The target is the core-binding domain of the tyrosine recombinase XerA from Thermococcus onnurineus: EAINEVIEEYETYLDLEGKSPNTIRMYSYYVRRYLEGGGELKARSALRFLAKLRREGYSNKSLNLVVQALRSYFRFEG

The starting design is a 72-residue minibinder: NNFDEEDYEPANGNALYAGDPELAREMAEAAAEEIEYLKSLVKTSESEEDVEDYKATIVALKDIRKGYPLGQ

Folding the sequences together gives this model.
């Protein structure tokens, strides 16, 4: 739907920047989860999402990856 | 450049934003603001389930903040 259209555009953006298929897959997965949960283009919204993942047992290394994905998405929307 | 940019993985392993100190400060400030907001909800909410959720979120945010040596 609307989120699907944004994700397709975001994946195209990542591909044009030369990101690998694995990176595109991982970034779009977390950005999709973020948007489906009502995530906004704001730091507090991102932190609530990170806290949710931490409660699910995500490691610091995994949260760093998610932070990188959200920063990339915020630049795309920017 | 590509997906494997090592400058996003901090050398100390716990610093989530060590490669961009301005962003780290902004995120640390946002986390502190969110923690204080959630504390206020804990004090005023009548829902035991919501209060438990707020408290768990505060714990998670404090744990995430340990990754900001530049922000604390």
């Amino acid at each position: 739907e609307a989120i699907n259209e944004v994700i397709e555009e975001y994946e195209t953006y990542l591909d044009l920047e030369g990101k690998s298929p694995n990176t595109i897959r991982m970034y779009s997965y977390y950005v999709r989860r973020y948007l489906e949960g009502g995530g906004e283009l704001k730091a507090r919204s991102a932190l609530r999402f990170l806290a949710k993942l931490r409660r699910e047992g995500y490691s610091n290394k995994s949260l760093n990856l998610v932070v990188q994905a959200l920063r990339s998405y915020f630049r795309f929307e920017g | 450049n590509n997906f494997d940019e090592e400058d996003y993985e901090p050398a100390n392993g716990n610093a989530l934003y060590a490669g961009d100190p301005e962003l780290a400060r902004e995120m640390a400030e946002a986390a502190a603001e969110e923690i204080e907001y959630l504390k206020s909800l804990v004090k005023t909410s009548e829902s035991e389930e919501d209060v438990e959720d707020y408290k768990a979120t505060i714990v998670a945010l404090k744990d995430i903040r340990k990754g900001y040596p530049l922000g604390q």

The site lies on the target's helices. It combines a nonpolar patch (Ala43, Ala46, Leu47, Leu50, Ala51, Leu63 and Val67) with positively charged arginines (Arg44, Arg48, Arg54, Arg55 and Arg71) and the polar Asn60 and Asn64. The binder meets it with two helices and a long N-terminal loop.

All structures and binding effects here are model predictions, so experiments might show something different. Each trial is compared with the baseline, the best design up to that point.

Problem: Binder Glu5 sits in the loop, with no steady target contact. Is E5V predicted to strengthen or weaken the complex?

Solution: It is predicted to weaken it, and the binder can no longer be placed with confidence. The contacts don't explain why. The starting design remains the baseline.

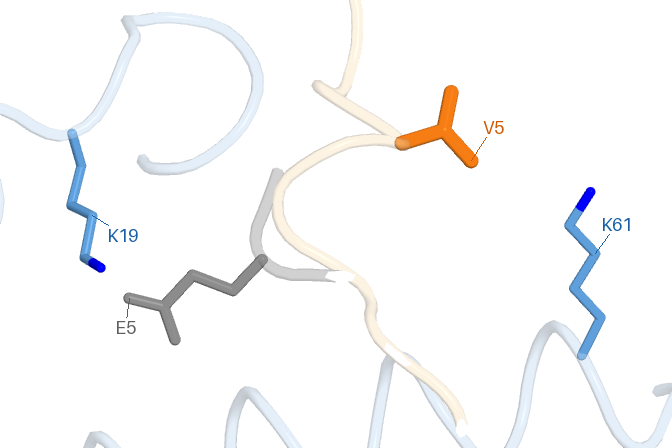
E5V laid onto the earlier design's pose, with the old side chain gray, the new one orange, and target Lys19 and Lys61 blue. In every panel, a dashed line is a polar contact in that particular model; the text follows the consensus of the predictions, so the two can differ.

Problem: Glu34, in binder helix 1, forms salt bridges with target Arg44 and Arg48 and rests against the latter. Would you expect E34Q to help the binder engage the target?

Solution: No, it is predicted to hinder engagement severely, and no reliable pose emerges. Glutamine has nearly the same shape but no charge, which suggests that attraction to the arginine pair matters.

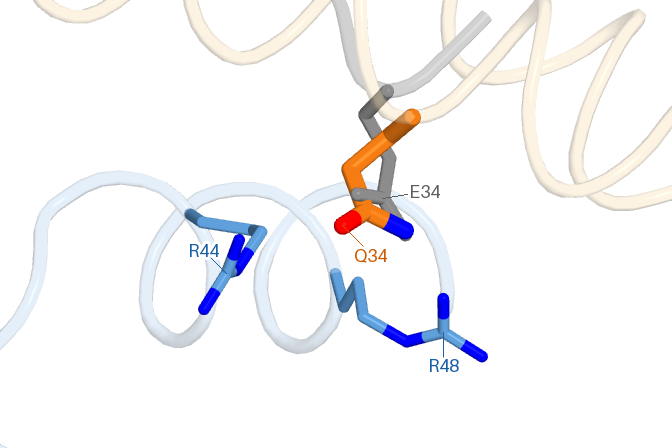
E34Q with target Arg44 and Arg48.

Problem: Tyr8, in the binder's loop, only grazes target Gln68. Following Y8N, how does predicted binding compare with the baseline?

Solution: It is predicted to be comparable, and Tyr8 stays. Asn8 has no lasting contact and the pose shifts, bringing binder Phe3 against target Met26 and Leu65, and binder Leu16 against target Val67. New contacts need not add up to a better design.

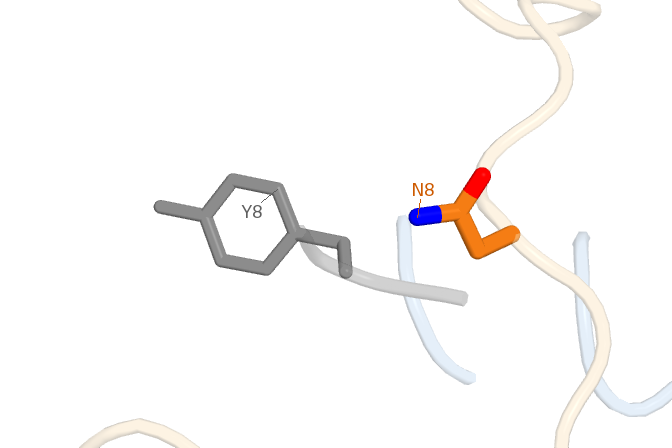
Y8N, with the old binder laid onto the new pose.

Problem: Pro69, in binder helix 2, has no stable contact with the target. Does P69L strengthen or weaken the modelled complex?

Solution: It strengthens the modelled complex and joins the baseline. Leu69 makes no steady contact either, and binder Leu16 and Tyr17 lose their packing against target Asn64 and Val67, respectively. The contacts don't account for the gain, but proline lacks the backbone NH used in helical hydrogen bonds, so leucine may steady the helix.

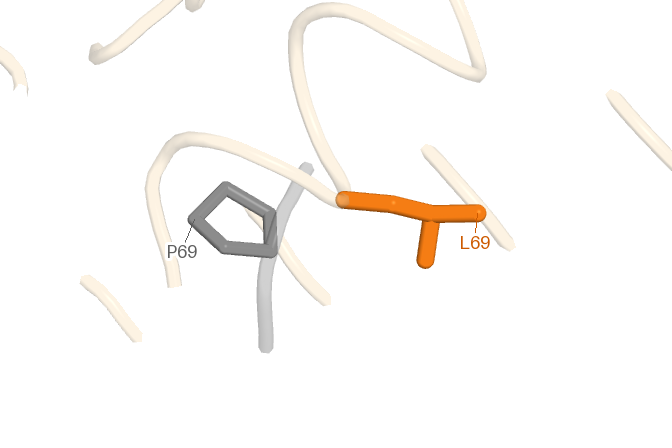
Close-up of P69L.

Problem: Binder Gly71, at the end of helix 2, makes no regular target contact. Would you expect G71A to help engagement?

Solution: No, predicted engagement seems unaffected, and the baseline stands. Ala71 also finds no partner. Alanine usually suits a helix better than glycine, but that may count for little so near the chain's end.

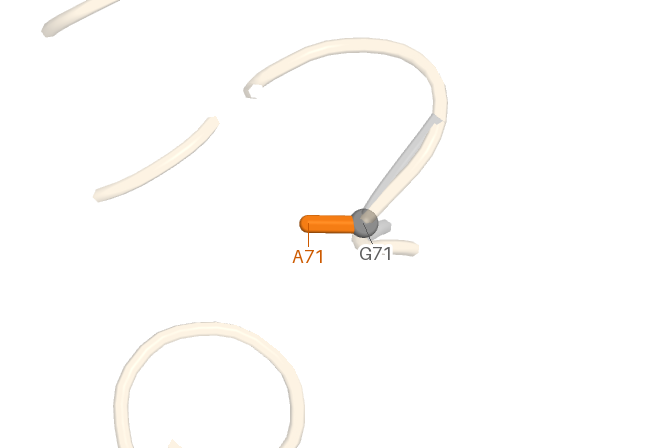
Close-up of G71A.

Problem: Asn2, at the start of the binder's loop, has no steady hold on the target. Following N2E, how does predicted binding compare?

Solution: The variant is predicted to bind comparably and is not kept. Glu2 stays unengaged, while binder Asp4 gains a hydrogen bond to target Ser20 with no evident benefit.

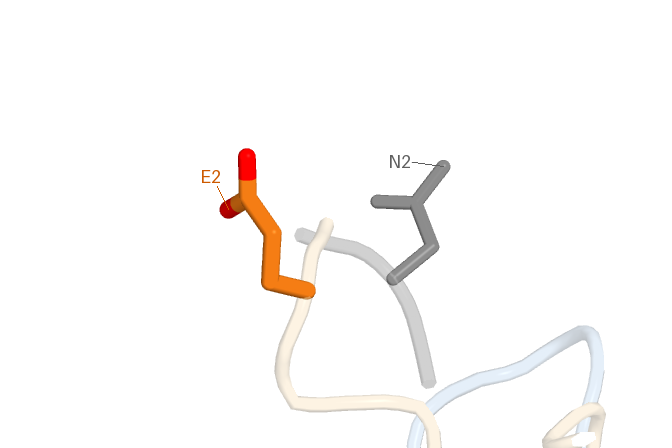
N2E, with the old binder laid onto the new pose.

Problem: Binder Phe3, next along the loop, brushes target Thr23. Is F3N predicted to strengthen or weaken the complex?

Solution: It is predicted to do neither, so the baseline holds. Asn3 lightly touches target Ser20 instead. The aromatic ring seems to contribute little.

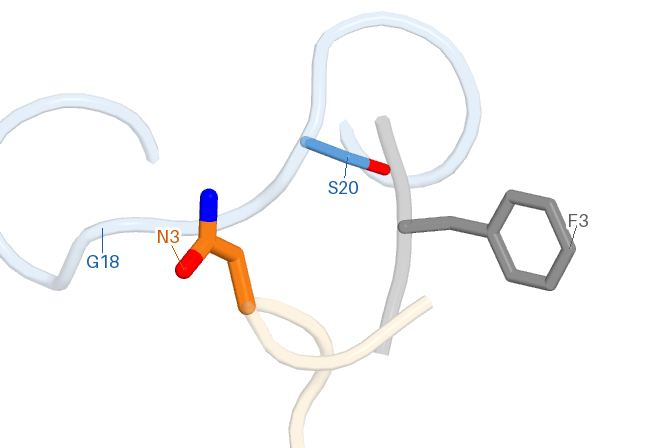
F3N with target Gly18 and Ser20, the old binder laid onto the new pose.

Problem: Ala60, in binder helix 2, nestles against target Ala51, Arg54 and Arg55. Would you expect A60M to help engagement?

Solution: No, it is expected to hinder it. Met60 touches the same residues and binder Tyr8 now meets target Asn64, but binder Thr57 loses its hydrogen bond to target Arg55. The longer side chain probably crowds a spot where the helices approach closely.

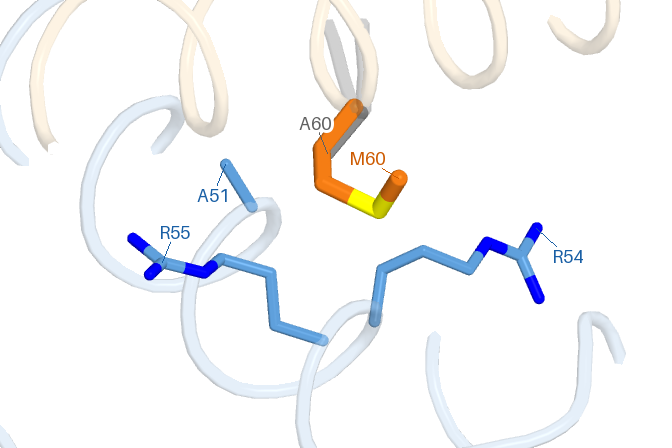
A60M with target Ala51, Arg54 and Arg55.

Problem: Asp20, in the binder's loop, forms a salt bridge with target Arg71. Following D20Y, how does the binder compare with the baseline?

Solution: It is predicted to bind worse. Tyr20 gives up the salt bridge and hydrogen-bonds to target Gln68. A neutral bond appears to be a poor substitute for pairing with the arginine.

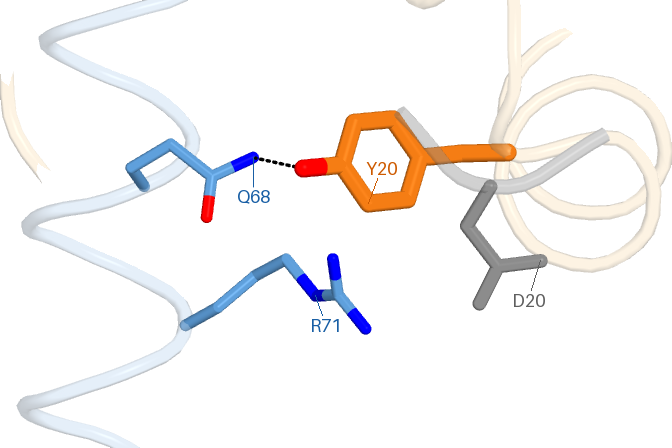
D20Y with target Gln68 and Arg71.

Problem: The baseline still has Phe3 in its loop, just reaching target Thr23. Does F3W strengthen or weaken the modelled complex?

Solution: It does neither in the prediction and is set aside. Trp3 lies against target Leu65. Since a small polar residue and a large aromatic one fare alike, this position looks peripheral.

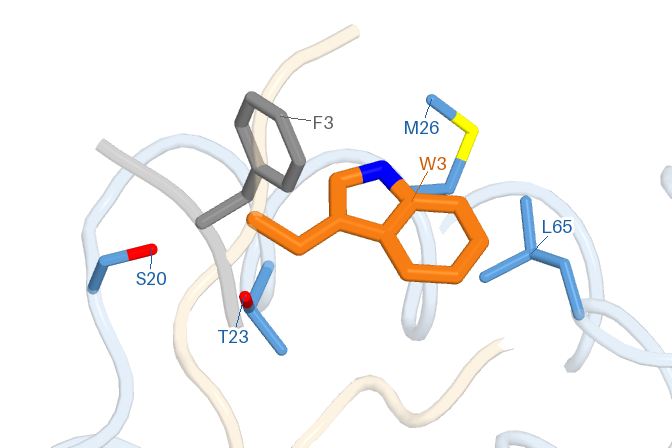
F3W with target Ser20, Thr23, Met26 and Leu65.

Problem: Leu70, late in binder helix 2, has no persistent target contact. Would you expect L70K to help engagement?

Solution: No, computed engagement is about the same, and Leu70 stays. Lys70 is no more involved, which probably explains why a positive charge is tolerated despite the target's arginines.

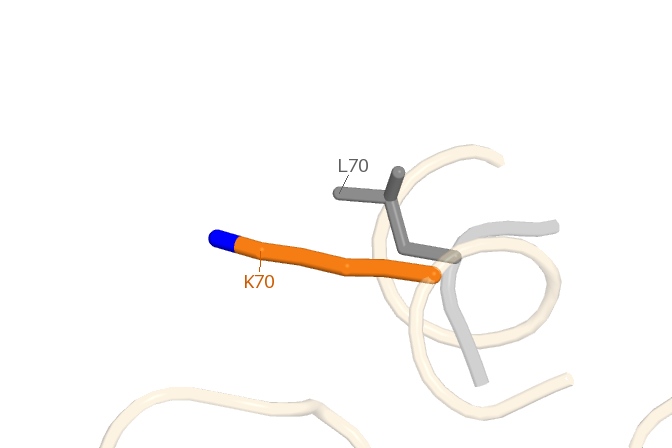
Close-up of L70K.

Problem: Ile64, in binder helix 2, fits against target Leu50, Ala51 and Leu63. Following I64F, how does predicted binding compare?

Solution: The variant is predicted to bind far worse, with no trustworthy pose. Phenylalanine is also hydrophobic, so the likely trouble is fitting a larger, flat ring into a space suited to isoleucine.

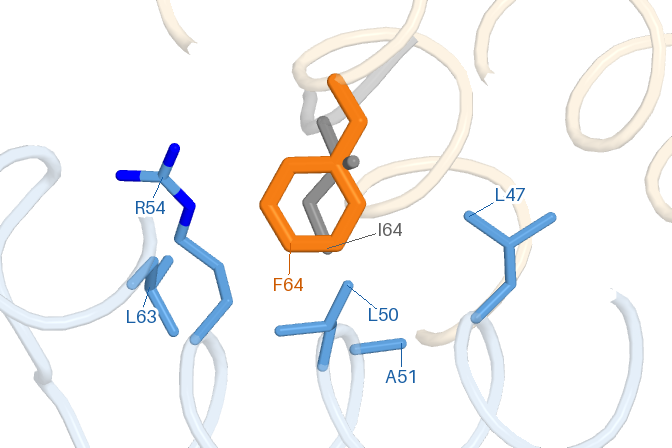
I64F with target Leu47, Leu50, Ala51, Arg54 and Leu63.

Problem: I64W replaces the same binder isoleucine, beside target Leu50, Ala51 and Leu63, with tryptophan. Is it predicted to strengthen or weaken the complex?

Solution: It is predicted to weaken it greatly, again leaving the binder's placement uncertain. This still larger ring supports the idea that space is limited.

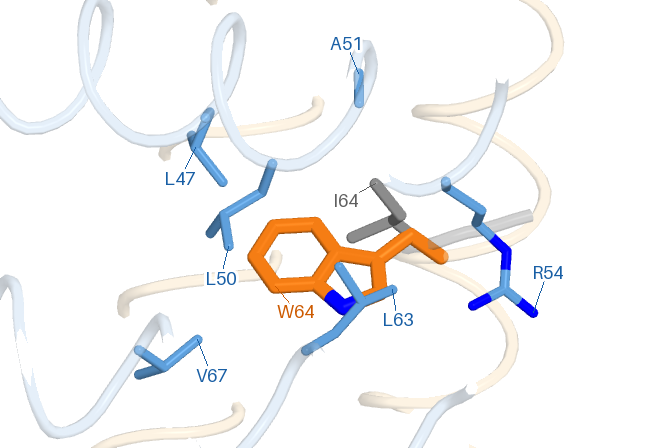
I64W with target Leu47, Leu50, Ala51, Arg54, Leu63 and Val67.

Problem: I64K puts a flexible lysine where binder Ile64 meets those nonpolar target residues. Would you expect it to help engagement?

Solution: No, it is expected to hinder engagement badly, and no convincing pose is found. Lysine would presumably bury a positive charge near target Arg54. Together, the substitutions suggest that this position needs both a compact shape and nonpolar chemistry.

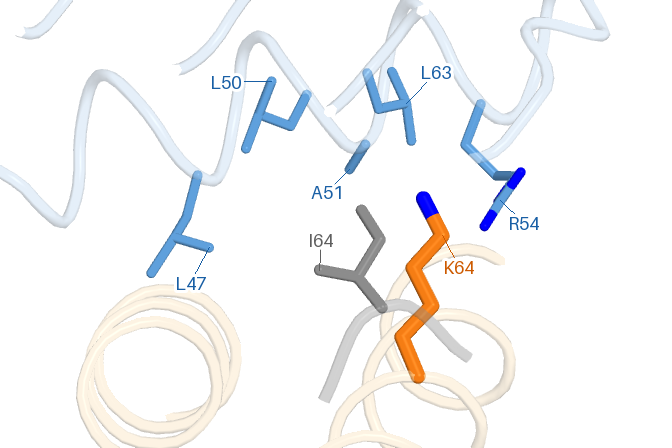
I64K laid onto the earlier design's pose, with target Leu47, Leu50, Ala51, Arg54 and Leu63.

Problem: With P69L in the baseline, binder Glu34 still bridges target Arg44 and Arg48. Following E34Q on this background, how does the binder compare?

Solution: It is predicted to bind worse, though the drop is less severe than before. Gln34 still leans on target Arg48 but loses the salt bridges. New hydrogen bonds, from binder Asp7 to target Thr23 and binder Tyr17 to target Arg71, apparently cannot make up for the missing charge.

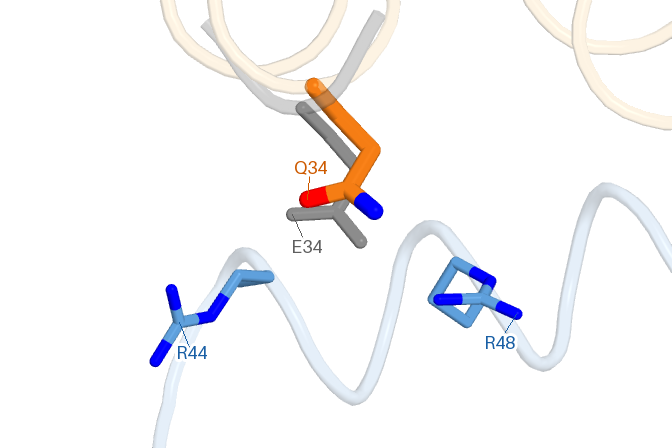
E34Q with target Arg44 and Arg48.

Problem: Tyr68, in binder helix 2, makes glancing contact with target Leu50 and Val67. Does Y68F strengthen or weaken the modelled complex?

Solution: It greatly strengthens the modelled complex and is carried forward with P69L. Phe68 now packs against both residues. The mutation removes only a hydroxyl, a polar group that is costly to bury without a partner, and its absence probably lets the ring settle onto the nonpolar patch.

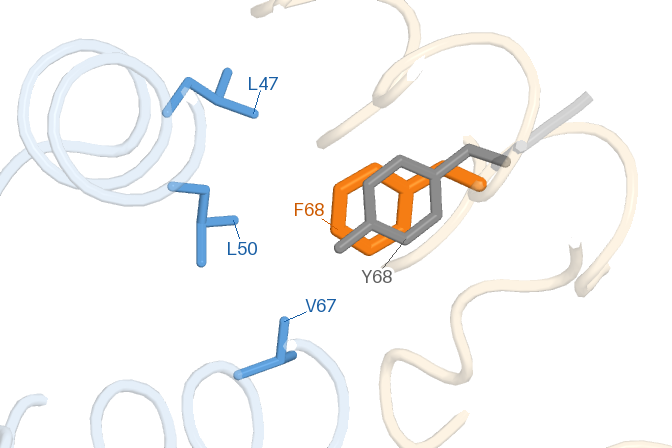
Y68F with target Leu47, Leu50 and Val67.

Problem: Lys62, in binder helix 2, has no consistent target partner. Would you expect K62R to help engagement?

Solution: No, predicted engagement seems unchanged, and Lys62 is retained. Arg62 has no partner either, so the target likely sees little of this swap between positive side chains.

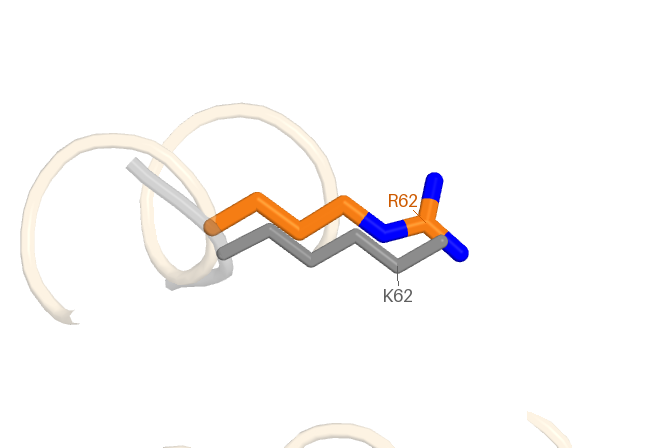
Close-up of K62R.

Problem: In the current baseline, loop residue Tyr17 hydrogen-bonds through its backbone to target Asn64. Following Y17G, how does predicted binding compare?

Solution: The variant is predicted to bind better and becomes the baseline. Gly17 keeps the bond, which needs no side chain, and binder Ala30 regains a contact with target Ala43 seen in the starting design. Glycine's backbone freedom may let the loop sit more comfortably, though the contacts alone don't establish this.

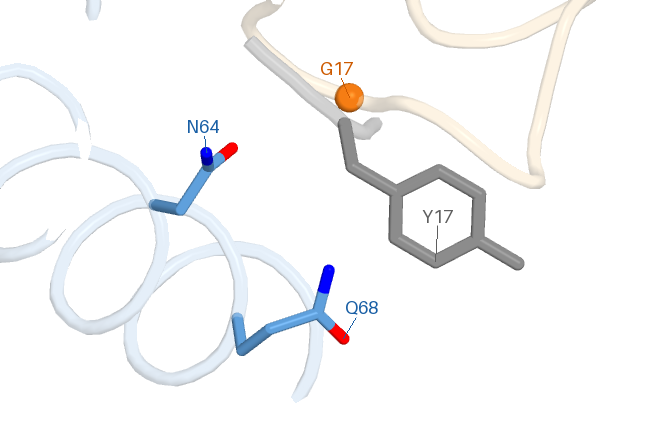
Y17G with target Asn64 and Gln68.

Problem: Asp53, in binder helix 2, forms a salt bridge with target Arg55. Is D53E predicted to strengthen or weaken the complex?

Solution: It is predicted to do neither, so Asp53 stays. Glu53 preserves the salt bridge, and the flexible arginine can probably accommodate either length of acid.

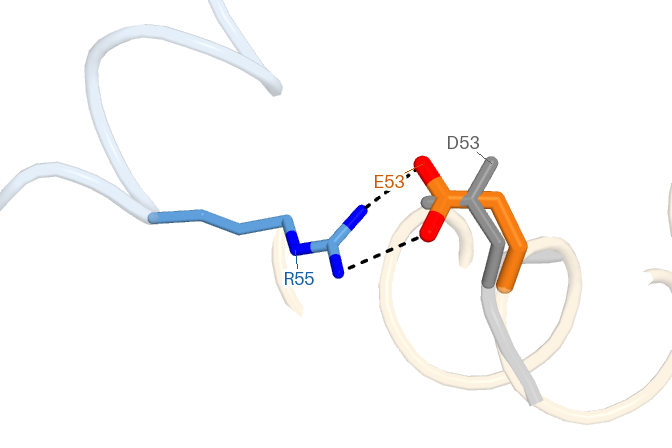
D53E with target Arg55.

The best design overall carries Y17G/Y68F/P69L. It has a confidently modelled interface and is predicted to bind far better than the start.

Its sequence is: NNFDEEDYEPANGNALGAGDPELAREMAEAAAEEIEYLKSLVKTSESEEDVEDYKATIVALKDIRKGFLLGQ

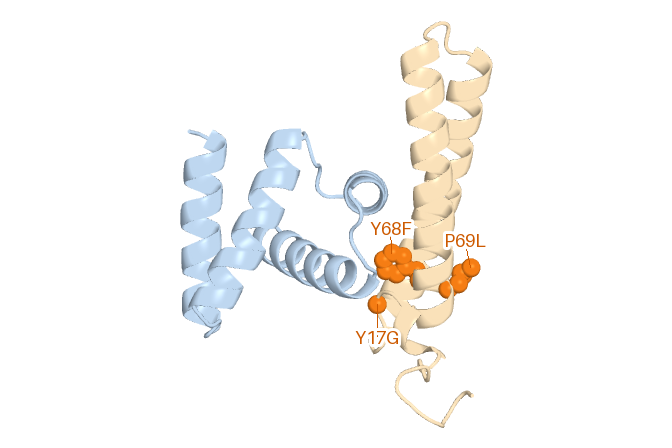
The whole final complex, with the target pale blue, the binder pale orange, and side chains that differ from the start as orange spheres.

For this target, the predictions favor a closely fitted nonpolar center. Binder Met27, Ala31 and Leu61 cover target Leu47, while binder Ile64 sits against target Leu50, Ala51 and Leu63. Isoleucine at binder position 64 does far better than aromatic rings or lysine, and position 60 prefers alanine to the bulkier methionine. An aromatic ring does suit position 68, where phenylalanine is strongly favored over tyrosine against target Leu50 and Val67.

Around that center, the predictions favor acids facing the arginines: binder Asp20 with target Arg71, Glu34 with target Arg44 and Arg48, Asp53 with target Arg55, and the untested Asp63 with target Arg54. Either acid serves at position 53, but the neutral replacements tried at 20 and 34 reduce predicted binding.

In the binder's loop, the backbones of Asn14, Ala15 and Gly17 hydrogen-bond to target Asn60 or Asn64, with binder Leu16 packed alongside. Glycine is favored over tyrosine at 17, and in helix 2 leucine is favored over proline at 69, both perhaps through the binder's own conformation. Most other peripheral mutations make little difference, although E5V shows that they can carry a cost. Above all, the predictions favor keeping the acids paired and avoiding extra bulk at 60 and 64, a charge at 64, or a hydroxyl on the ring at 68.